# DUF6197 family protein: questions and answers on a minibinder

The target is a DUF6197 family protein from Streptomyces.

Target sequence: MTTVTAFRTFTEADTAAAVQIAVAEARFWQGPSGELATGEQVARHLDATLTVLSGRGWARVHGDPDPEPPVVDEAMSTKGLLLCLLRWVRDMARDSGPLTLMIAMMRAQDAAGDSDTSSVGGRVMDALLRARTGALYVSHTAWAEKQGRTFDEVRDVLETAAAFARTHGPATTAGA

Starting binder sequence: DDEVLRLFRLLHRLLRLFDDDYIVRLRRGDDTYYFFFRAGDDPDDDRIRFVRLNRRGVYAYDNRRRRFYYRYPRYR

Structure prediction before any mutation:
Amino acid sequence: MTTVTAFRTFTEADTAAAVQIAVAEARFWQGPSGELATGEQVARHLDATLTVLSGRGWARVHGDPDPEPPVVDEAMSTKGLLLCLLRWVRDMARDSGPLTLMIAMMRAQDAAGDSDTSSVGGRVMDALLRARTGALYVSHTAWAEKQGRTFDEVRDVLETAAAFARTHGPATTAGA
Amino acid sequence: DDEVLRLFRLLHRLLRLFDDDYIVRLRRGDDTYYFFFRAGDDPDDDRIRFVRLNRRGVYAYDNRRRRFYYRYPRYR
């Protein structure tokens, strides 16, 4: 990606507040496996997520595939009916369009992370959003789906979270 | 969730015939499930990944423990 991002919405005060949130929360960097994710591991996952979104395109909400249900009648052969249903399932399931932030985090998991880095990466984004807004509860997935959300805002959060993880995350994996 | 997992594996076997990547979304009551698989994935592999979303949050499936775990909240 050669695009230069000038859009930034997190201040140094926001980052400092996010550090306080991370320090205050027990097991902030611990994934569901029970192991700590390192800052670099988390950052690589977040970077990979942005790469996925840049390549596939970003969608604010997951498009509801709504192919026409098959038109069936009693004269159809069994084979014809099965092909109609199978094609309908295929069209509902095809992964070919732009992705939401949540789905991109899951797709990036295959290439650059695991369930630990996905979980902790989400927590980092949540902490930054809580710090900036002052809200007690913020979910990055719900935040990204709000009416009017733009990809510049989503990129800003991902880039800021990756930098945060590199700076403030654990340097090595430690046992829980 | 056993019923959803069985449907999930059935769809995996059928969709692998098309040799493509898929995201299957299933809405069931207040829950929304996403199944993710790639061309070439083995349906008997324990790397099958899917999530469950509802008003309380996002739950990811842990293949080793064969259960959903709470990943993070989803408010508003």

Every structure and every binding effect described here is computed; none of it is measured.

## 1. I23T

Q: What does I23T do to binding, with the starting binder as the template?

A: Nothing notable; predicted binding holds steady, and the template stays as it is. Residue 23 lies on the binder's first strand, where the swap trades a greasy isoleucine for a smaller, more polar threonine. Neither version gives a docked model that can be trusted, so no contact with the target explains the result.

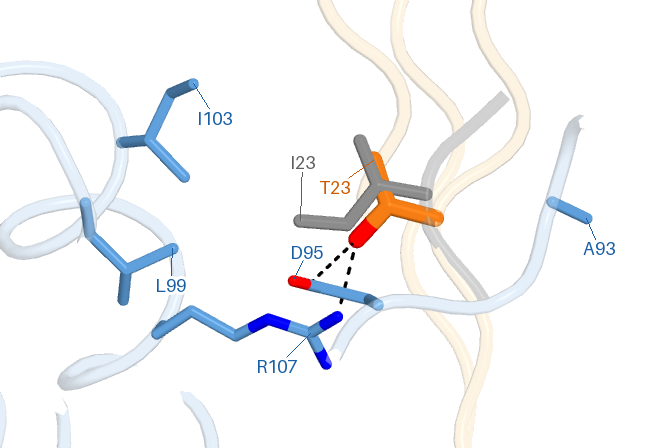
Close-up of I23T, with the old side chain in gray, the new one in orange and target residues A93, D95, L99, I103 and R107 in blue. Each close-up shows one of several predicted models, with close polar atoms joined by dashes; only those that persist from model to model count as bonds in the text.

## 2. P73Q

Q: What is the net effect on binding when the template is altered to give the P73Q variant?

A: No net effect is predicted, so the template is unchanged. P73 sits on the binder's fifth strand, near the chain's end. Glutamine brings a flexible polar side chain in place of a rigid ring, and the model seems to tolerate it. The binder's placement is uncertain before and after, which leaves the reason open.

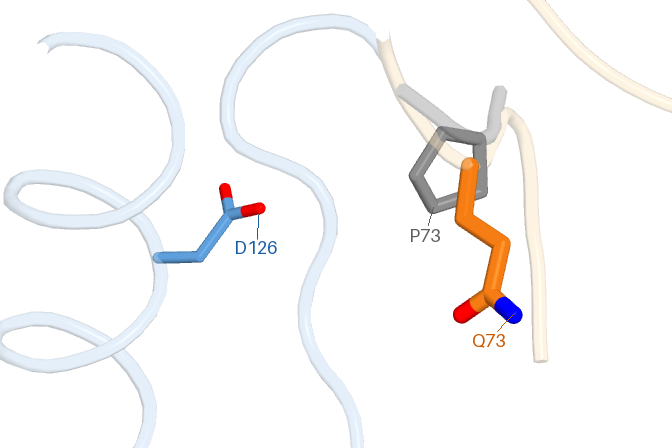
Close-up of P73Q beside target residue D126.

## 3. F18Y + R27Q

Q: Hey, F18Y + R27Q: good idea or bad idea for binding?

A: Neither, really. Binding is predicted to hold steady, and the template is kept. F18Y, on helix 1, adds a hydroxyl to an aromatic ring; R27Q, on strand 1, removes a positive charge. The pair is tested together, so two small opposing effects could be hidden here. Without a dependable pose, the contacts can't say.

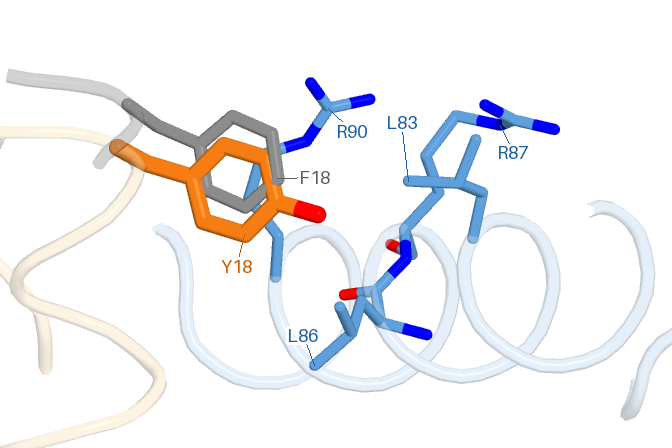
Close-up of F18Y with target residues L83, L86, R87 and R90.

## 4. Y22E + R74N

Q: Up, down, or flat: binding after Y22E + R74N?

A: Down, by prediction, and the mutant is set aside. Y22E puts a negative charge where strand 1 had an aromatic ring, while R74N takes a positive charge from the loop at the chain's end. Either swap could be responsible, and the uncertain docking shows no contact that would separate them.

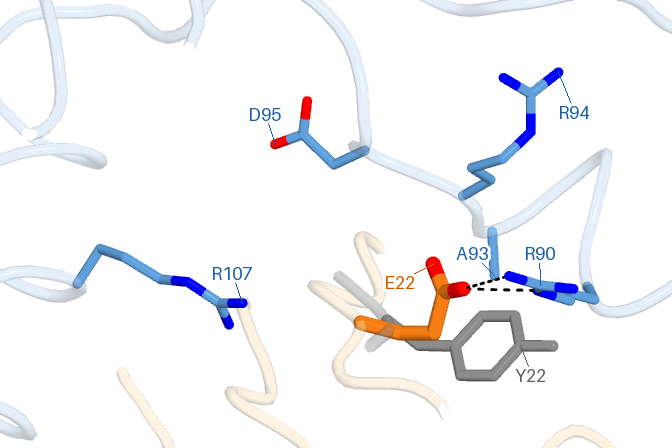
Close-up of Y22E with target residues R90, A93, R94, D95 and R107.

## 5. Y22E

Q: Tell me whether the Y22E variant gains or loses affinity for the target.

A: It loses affinity, according to the model, and the template stands. Here the strand 1 swap is made alone, so it is enough to cause a loss without any change at R74. A plausible reason is the cost of placing a charged side chain where an uncharged ring had been. That remains an inference, because neither binder is placed reliably on the target.

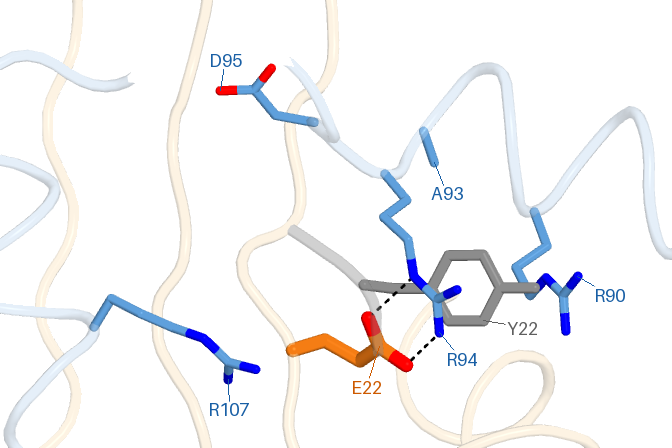
Close-up of Y22E by itself, with target residues R90, A93, R94, D95 and R107.

## 6. V51K + L53I

Q: What's the binding outcome of V51K + L53I?

A: A reduction is predicted, and the template does not change. Both residues are on strand 3. V51K replaces a greasy side chain with a long, positively charged one, whereas L53I keeps the greasy character and alters only the shape. The lysine is the more drastic swap in chemical terms, but the two are made together and no reliable contacts are available to assign the loss.

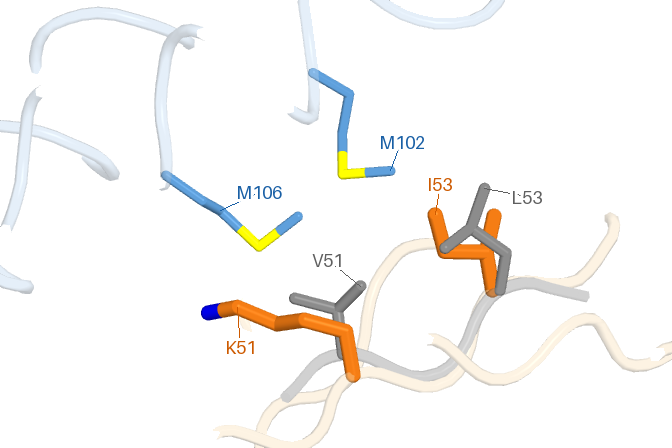
Close-up of V51K and L53I with target residues M102 and M106.

## 7. L15F + R27Q + F37L

Q: What does L15F + R27Q + F37L do to binding?

A: It weakens binding, the model suggests, so the template is retained. L15F puts a bulkier aromatic on helix 1, R27Q removes a charge from strand 1, and F37L gives up an aromatic ring on strand 2. R27Q also appears in the F18Y mutant, which holds steady, so suspicion leans towards the other two swaps. With the pose unsettled, it can go no further than suspicion.

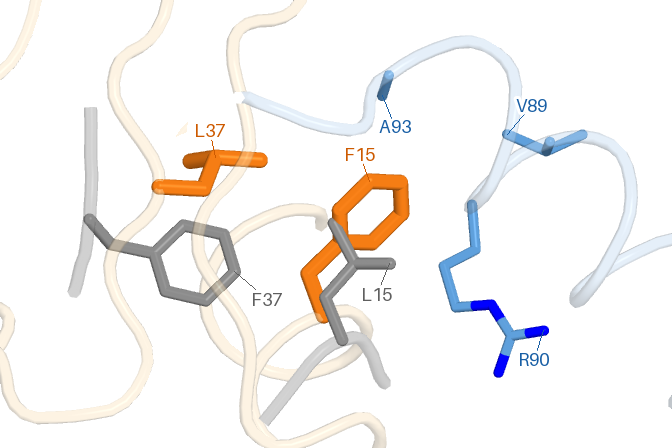
Close-up of L15F and F37L with target residues V89, R90 and A93.

## 8. Y72F

Q: What is the net effect on binding when the template is altered to give the Y72F variant?

A: No net effect is expected, and the template carries on unaltered. On strand 5, the swap deletes only a hydroxyl and leaves the aromatic ring. The likely reading is that this hydroxyl matters little in the present template. The docking is too uncertain to show what the ring itself touches.

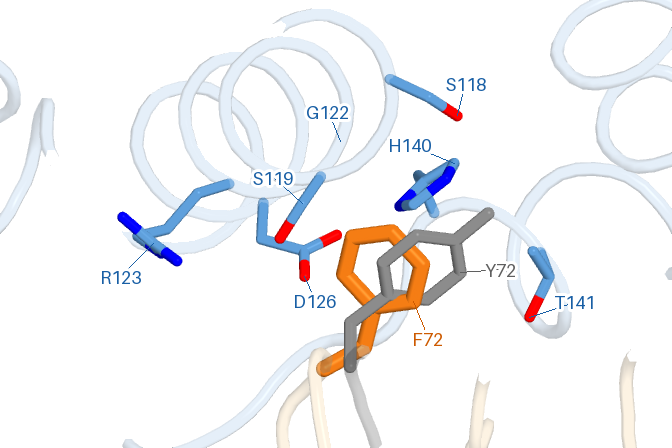
Close-up of Y72F with target residues S118, S119, G122, R123, D126, H140 and T141.

## 9. F18I + Y34F

Q: Hey, F18I + Y34F: good idea or bad idea for binding?

A: Bad idea; predicted binding drops, and the template remains. F18I replaces a helix 1 ring with a branched aliphatic side chain, and Y34F strips a hydroxyl from strand 2. Position 18 accepts tyrosine in an earlier mutant, which hints that an aromatic ring is useful there. Y34F travels with it, though, and may share the blame.

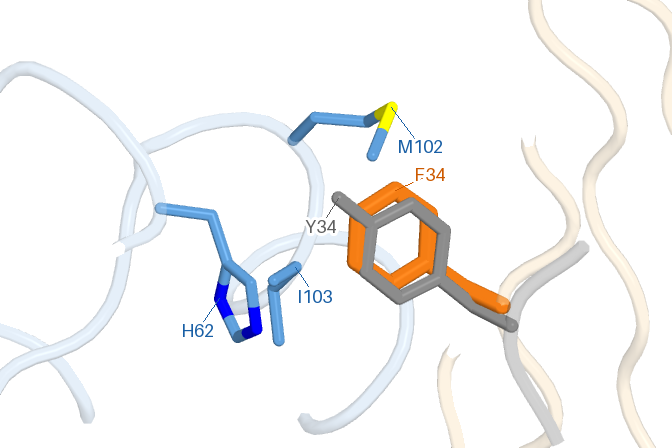
Close-up of Y34F with target residues H62, M102 and I103.

## 10. L5F + Y69F + R74Y

Q: Up, down, or flat: binding after L5F + Y69F + R74Y?

A: Flat, as far as the model can tell, so the template is not replaced. L5F enlarges a greasy residue on helix 1, Y69F drops a hydroxyl on strand 5, and R74Y exchanges a charge for an aromatic ring in the final loop. The three may each do little, or may cancel out. No settled pose exists to decide between those readings.

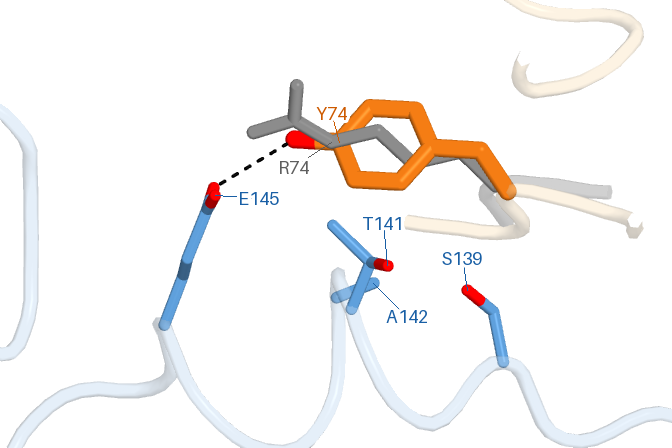
Close-up of R74Y with target residues S139, T141, A142 and E145.

## 11. P73I

Q: Tell me whether the P73I variant gains or loses affinity for the target.

A: It loses affinity in the prediction, and the template keeps its proline. This is the strand 5 position where glutamine makes no real difference, so losing the proline is not harmful in itself. Isoleucine's greasy, branched side chain may simply suit the spot less well than a polar one. No trustworthy contact confirms this.

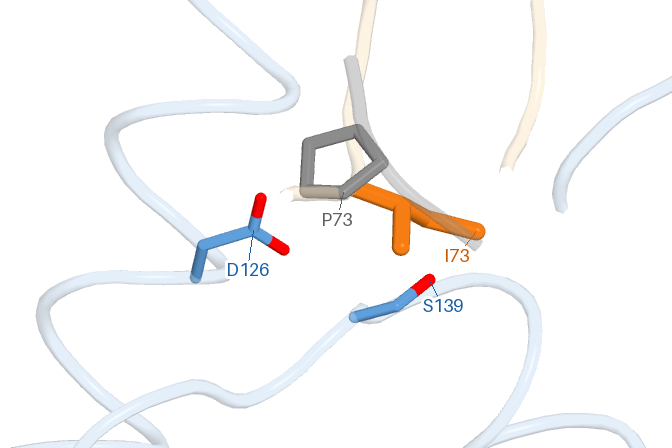
Close-up of P73I with target residues D126 and S139.

## 12. F36L

Q: What's the binding outcome of F36L?

A: An improvement is predicted, and this mutant becomes the new template. On strand 2, a flat aromatic ring gives way to a smaller, flexible leucine. The old side chain has no reliable placement, but the new L36 is modelled against the target's I103, M106 and R107. Leucine is a natural partner for greasy I103 and M106, which probably helps. The swap is made alone, so the gain belongs to it.

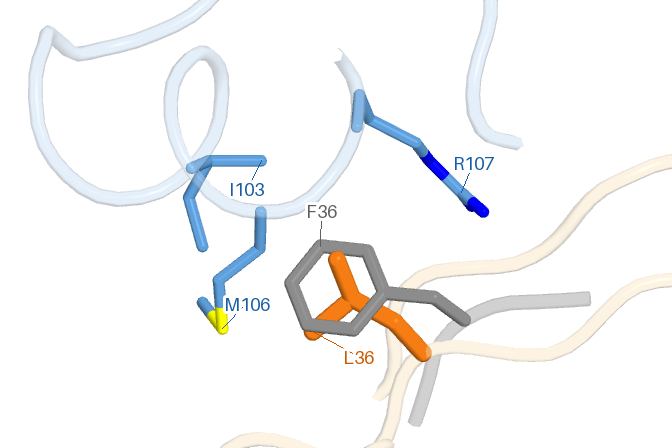
Close-up of F36L with target residues I103, M106 and R107.

## 13. L15V + R25A + Y72L

Q: What does L15V + R25A + Y72L do to binding?

A: It weakens binding severely in the prediction, and the F36L template is kept. In that template, L15 on helix 1 rests against the target's V89 and R90. R25 on strand 1 pairs its charge with D64, touches H62 and hydrogen-bonds to that residue's backbone. Y72 on strand 5 covers H140 and T141. The mutant has no dependable pose, so none of these contacts can be counted on. Losing bulk, charge and an aromatic ring together plausibly explains the collapse, but not each swap's share.

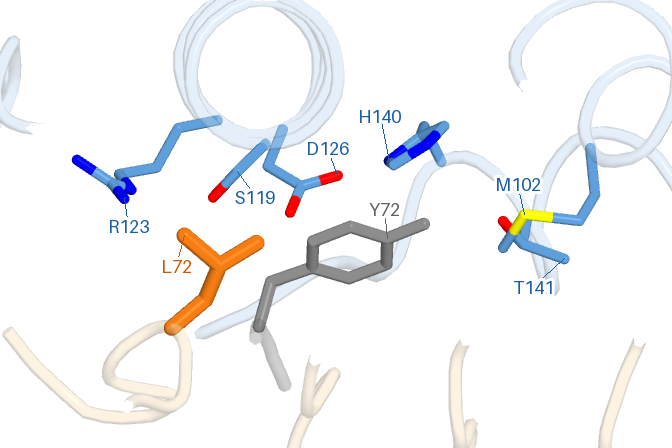
Close-up of Y72L with target residues M102, S119, R123, D126, H140 and T141.

## 14. L53R + R71Q + R76M

Q: What is the net effect on binding when the template is altered to give the L53R + R71Q + R76M variant?

A: A large net gain is predicted, and the mutant becomes the template. On strand 3, L53 only grazes the target's M102; R53 lies firmly against it, hydrogen-bonds to T141 and forms a salt bridge with E145. On strand 5, Q71 keeps the hydrogen bond to S118 and the contact with S119 but gives up R71's bond to Q109. Residue 76, in the end loop, has no lasting contact either way.

Elsewhere, the binder's R49 takes over from R47 in pairing with D110 and also meets Q109, while V58 reaches M102. I48 leaves S115, and R74 loses its bond to T141. The new charge pairing at E145 is a likely contributor, though the three swaps are not separated.

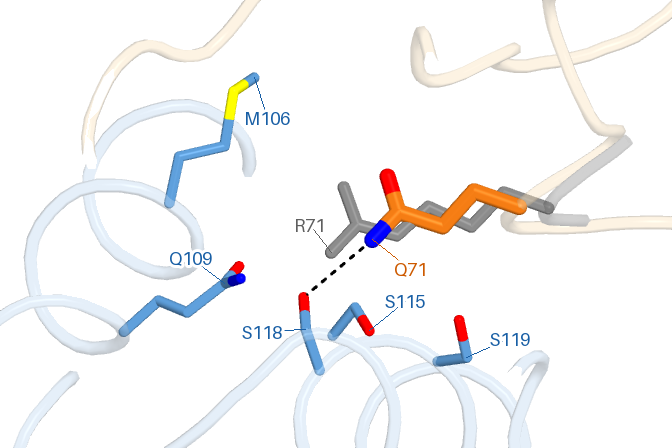
Close-up of R71Q with target residues M106, Q109, S115, S118 and S119.

## 15. M76R

Q: Hey, M76R: good idea or bad idea for binding?

A: Neither, really. Predicted binding holds steady, and the template keeps M76. This swap restores the arginine that the previous mutant removed from the end loop. R76 now lies against the target's Y137, and the binder's R49 adds a hydrogen bond to Q109, yet neither contact brings a visible benefit. A flexible side chain near the chain's end may contribute little overall.

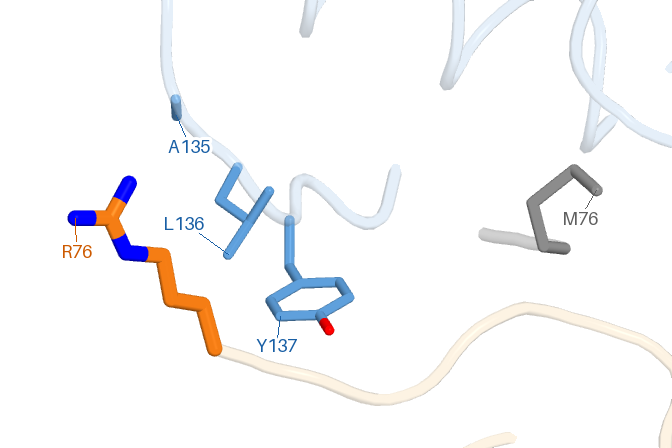
Close-up of M76R, the old binder laid onto the new pose, with target residues A135, L136 and Y137.

## 16. D20E + Y69F

Q: Up, down, or flat: binding after D20E + Y69F?

A: Up, the model predicts, and the mutant takes over as template. E20, in the loop after helix 1, keeps D20's salt bridge and close contact with the target's R94. On strand 5, F69 stays against P32 and adds S115. The binder's Q71 trades its S118 bond for hydrogen bonds to S119 and the backbone of S115, while L36 loses touch with M106. A ring without its hydroxyl may suit P32 better, but the paired swaps leave the credit undivided.

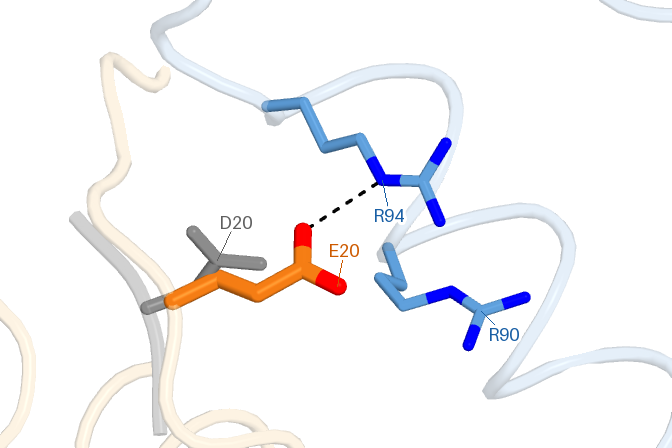
Close-up of D20E with target residues R90 and R94.

## 17. Y22S + F35L

Q: Tell me whether the Y22S + F35L variant gains or loses affinity for the target.

A: It gains affinity, by prediction, and becomes the template. On strand 1, Y22 lies against the target's R90, A93 and R94; S22 gives up all three but keeps the backbone hydrogen bond to R107. The binder's L15 and V24 now reach A93, while E20 keeps only its salt bridge with R94. The smaller serine may make room for those greasy neighbors. Residue 35, on strand 2, has no steady target contact before or after, so its part is unclear.

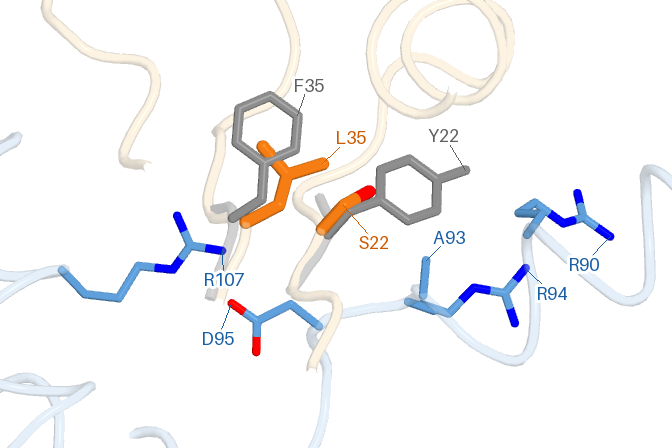
Close-up of Y22S and F35L with target residues R90, A93, R94, D95 and R107.

## The final binder

The Y22S + F35L mutant is the best of the series, with predicted binding far stronger than the starting binder's and a confidently modelled interface.

Final binder sequence: DDEVLRLFRLLHRLLRLFDEDSIVRLRRGDDTYYLLFRAGDDPDDDRIRFVRRNRRGVYAYDNRRRRFFYQYPRYM

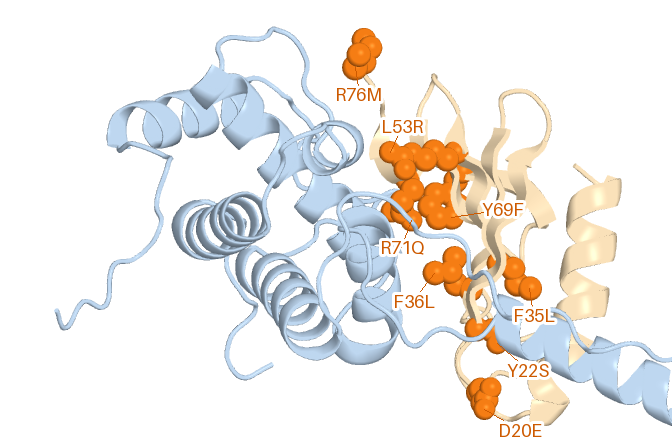
The whole final complex, with the target in pale blue, the binder in pale orange and the side chains that differ from the start as orange spheres.

## What does this target want from a binder?

Q: Which positions carry the interface, and what does each need?

A: The predictions favor a greasy helix 1 face, with L14, L15 and F18 covering the target's L86, V89, R90 and A93. On strand 2, leucine at 36 suits I103, M106 and R107, and it has the clearest support because F36L is tested alone. Y34 adds contact with M102 and I103.

Charges work best opposite their partners. In the final model, the binder's E20 pairs with R94, R25 with D64, R38 and R49 with D110, and R53 with E145. On strand 5, an aromatic ring at 72 spans M105 to T141, F69 meets P32 and S115, and polar Q71 bonds with S115 and S119.

Q: What is best avoided?

A: The predictions disfavor glutamate at 22, where serine is acceptable alongside F35L, and isoleucine at 73, where glutamine is harmless. Lysine at 51 is a poor bet, since V51 sits against greasy M106, although it was tried only together with L53I. Cutting back L15, R25 and Y72 at once is the costliest move, with the blame still shared among them.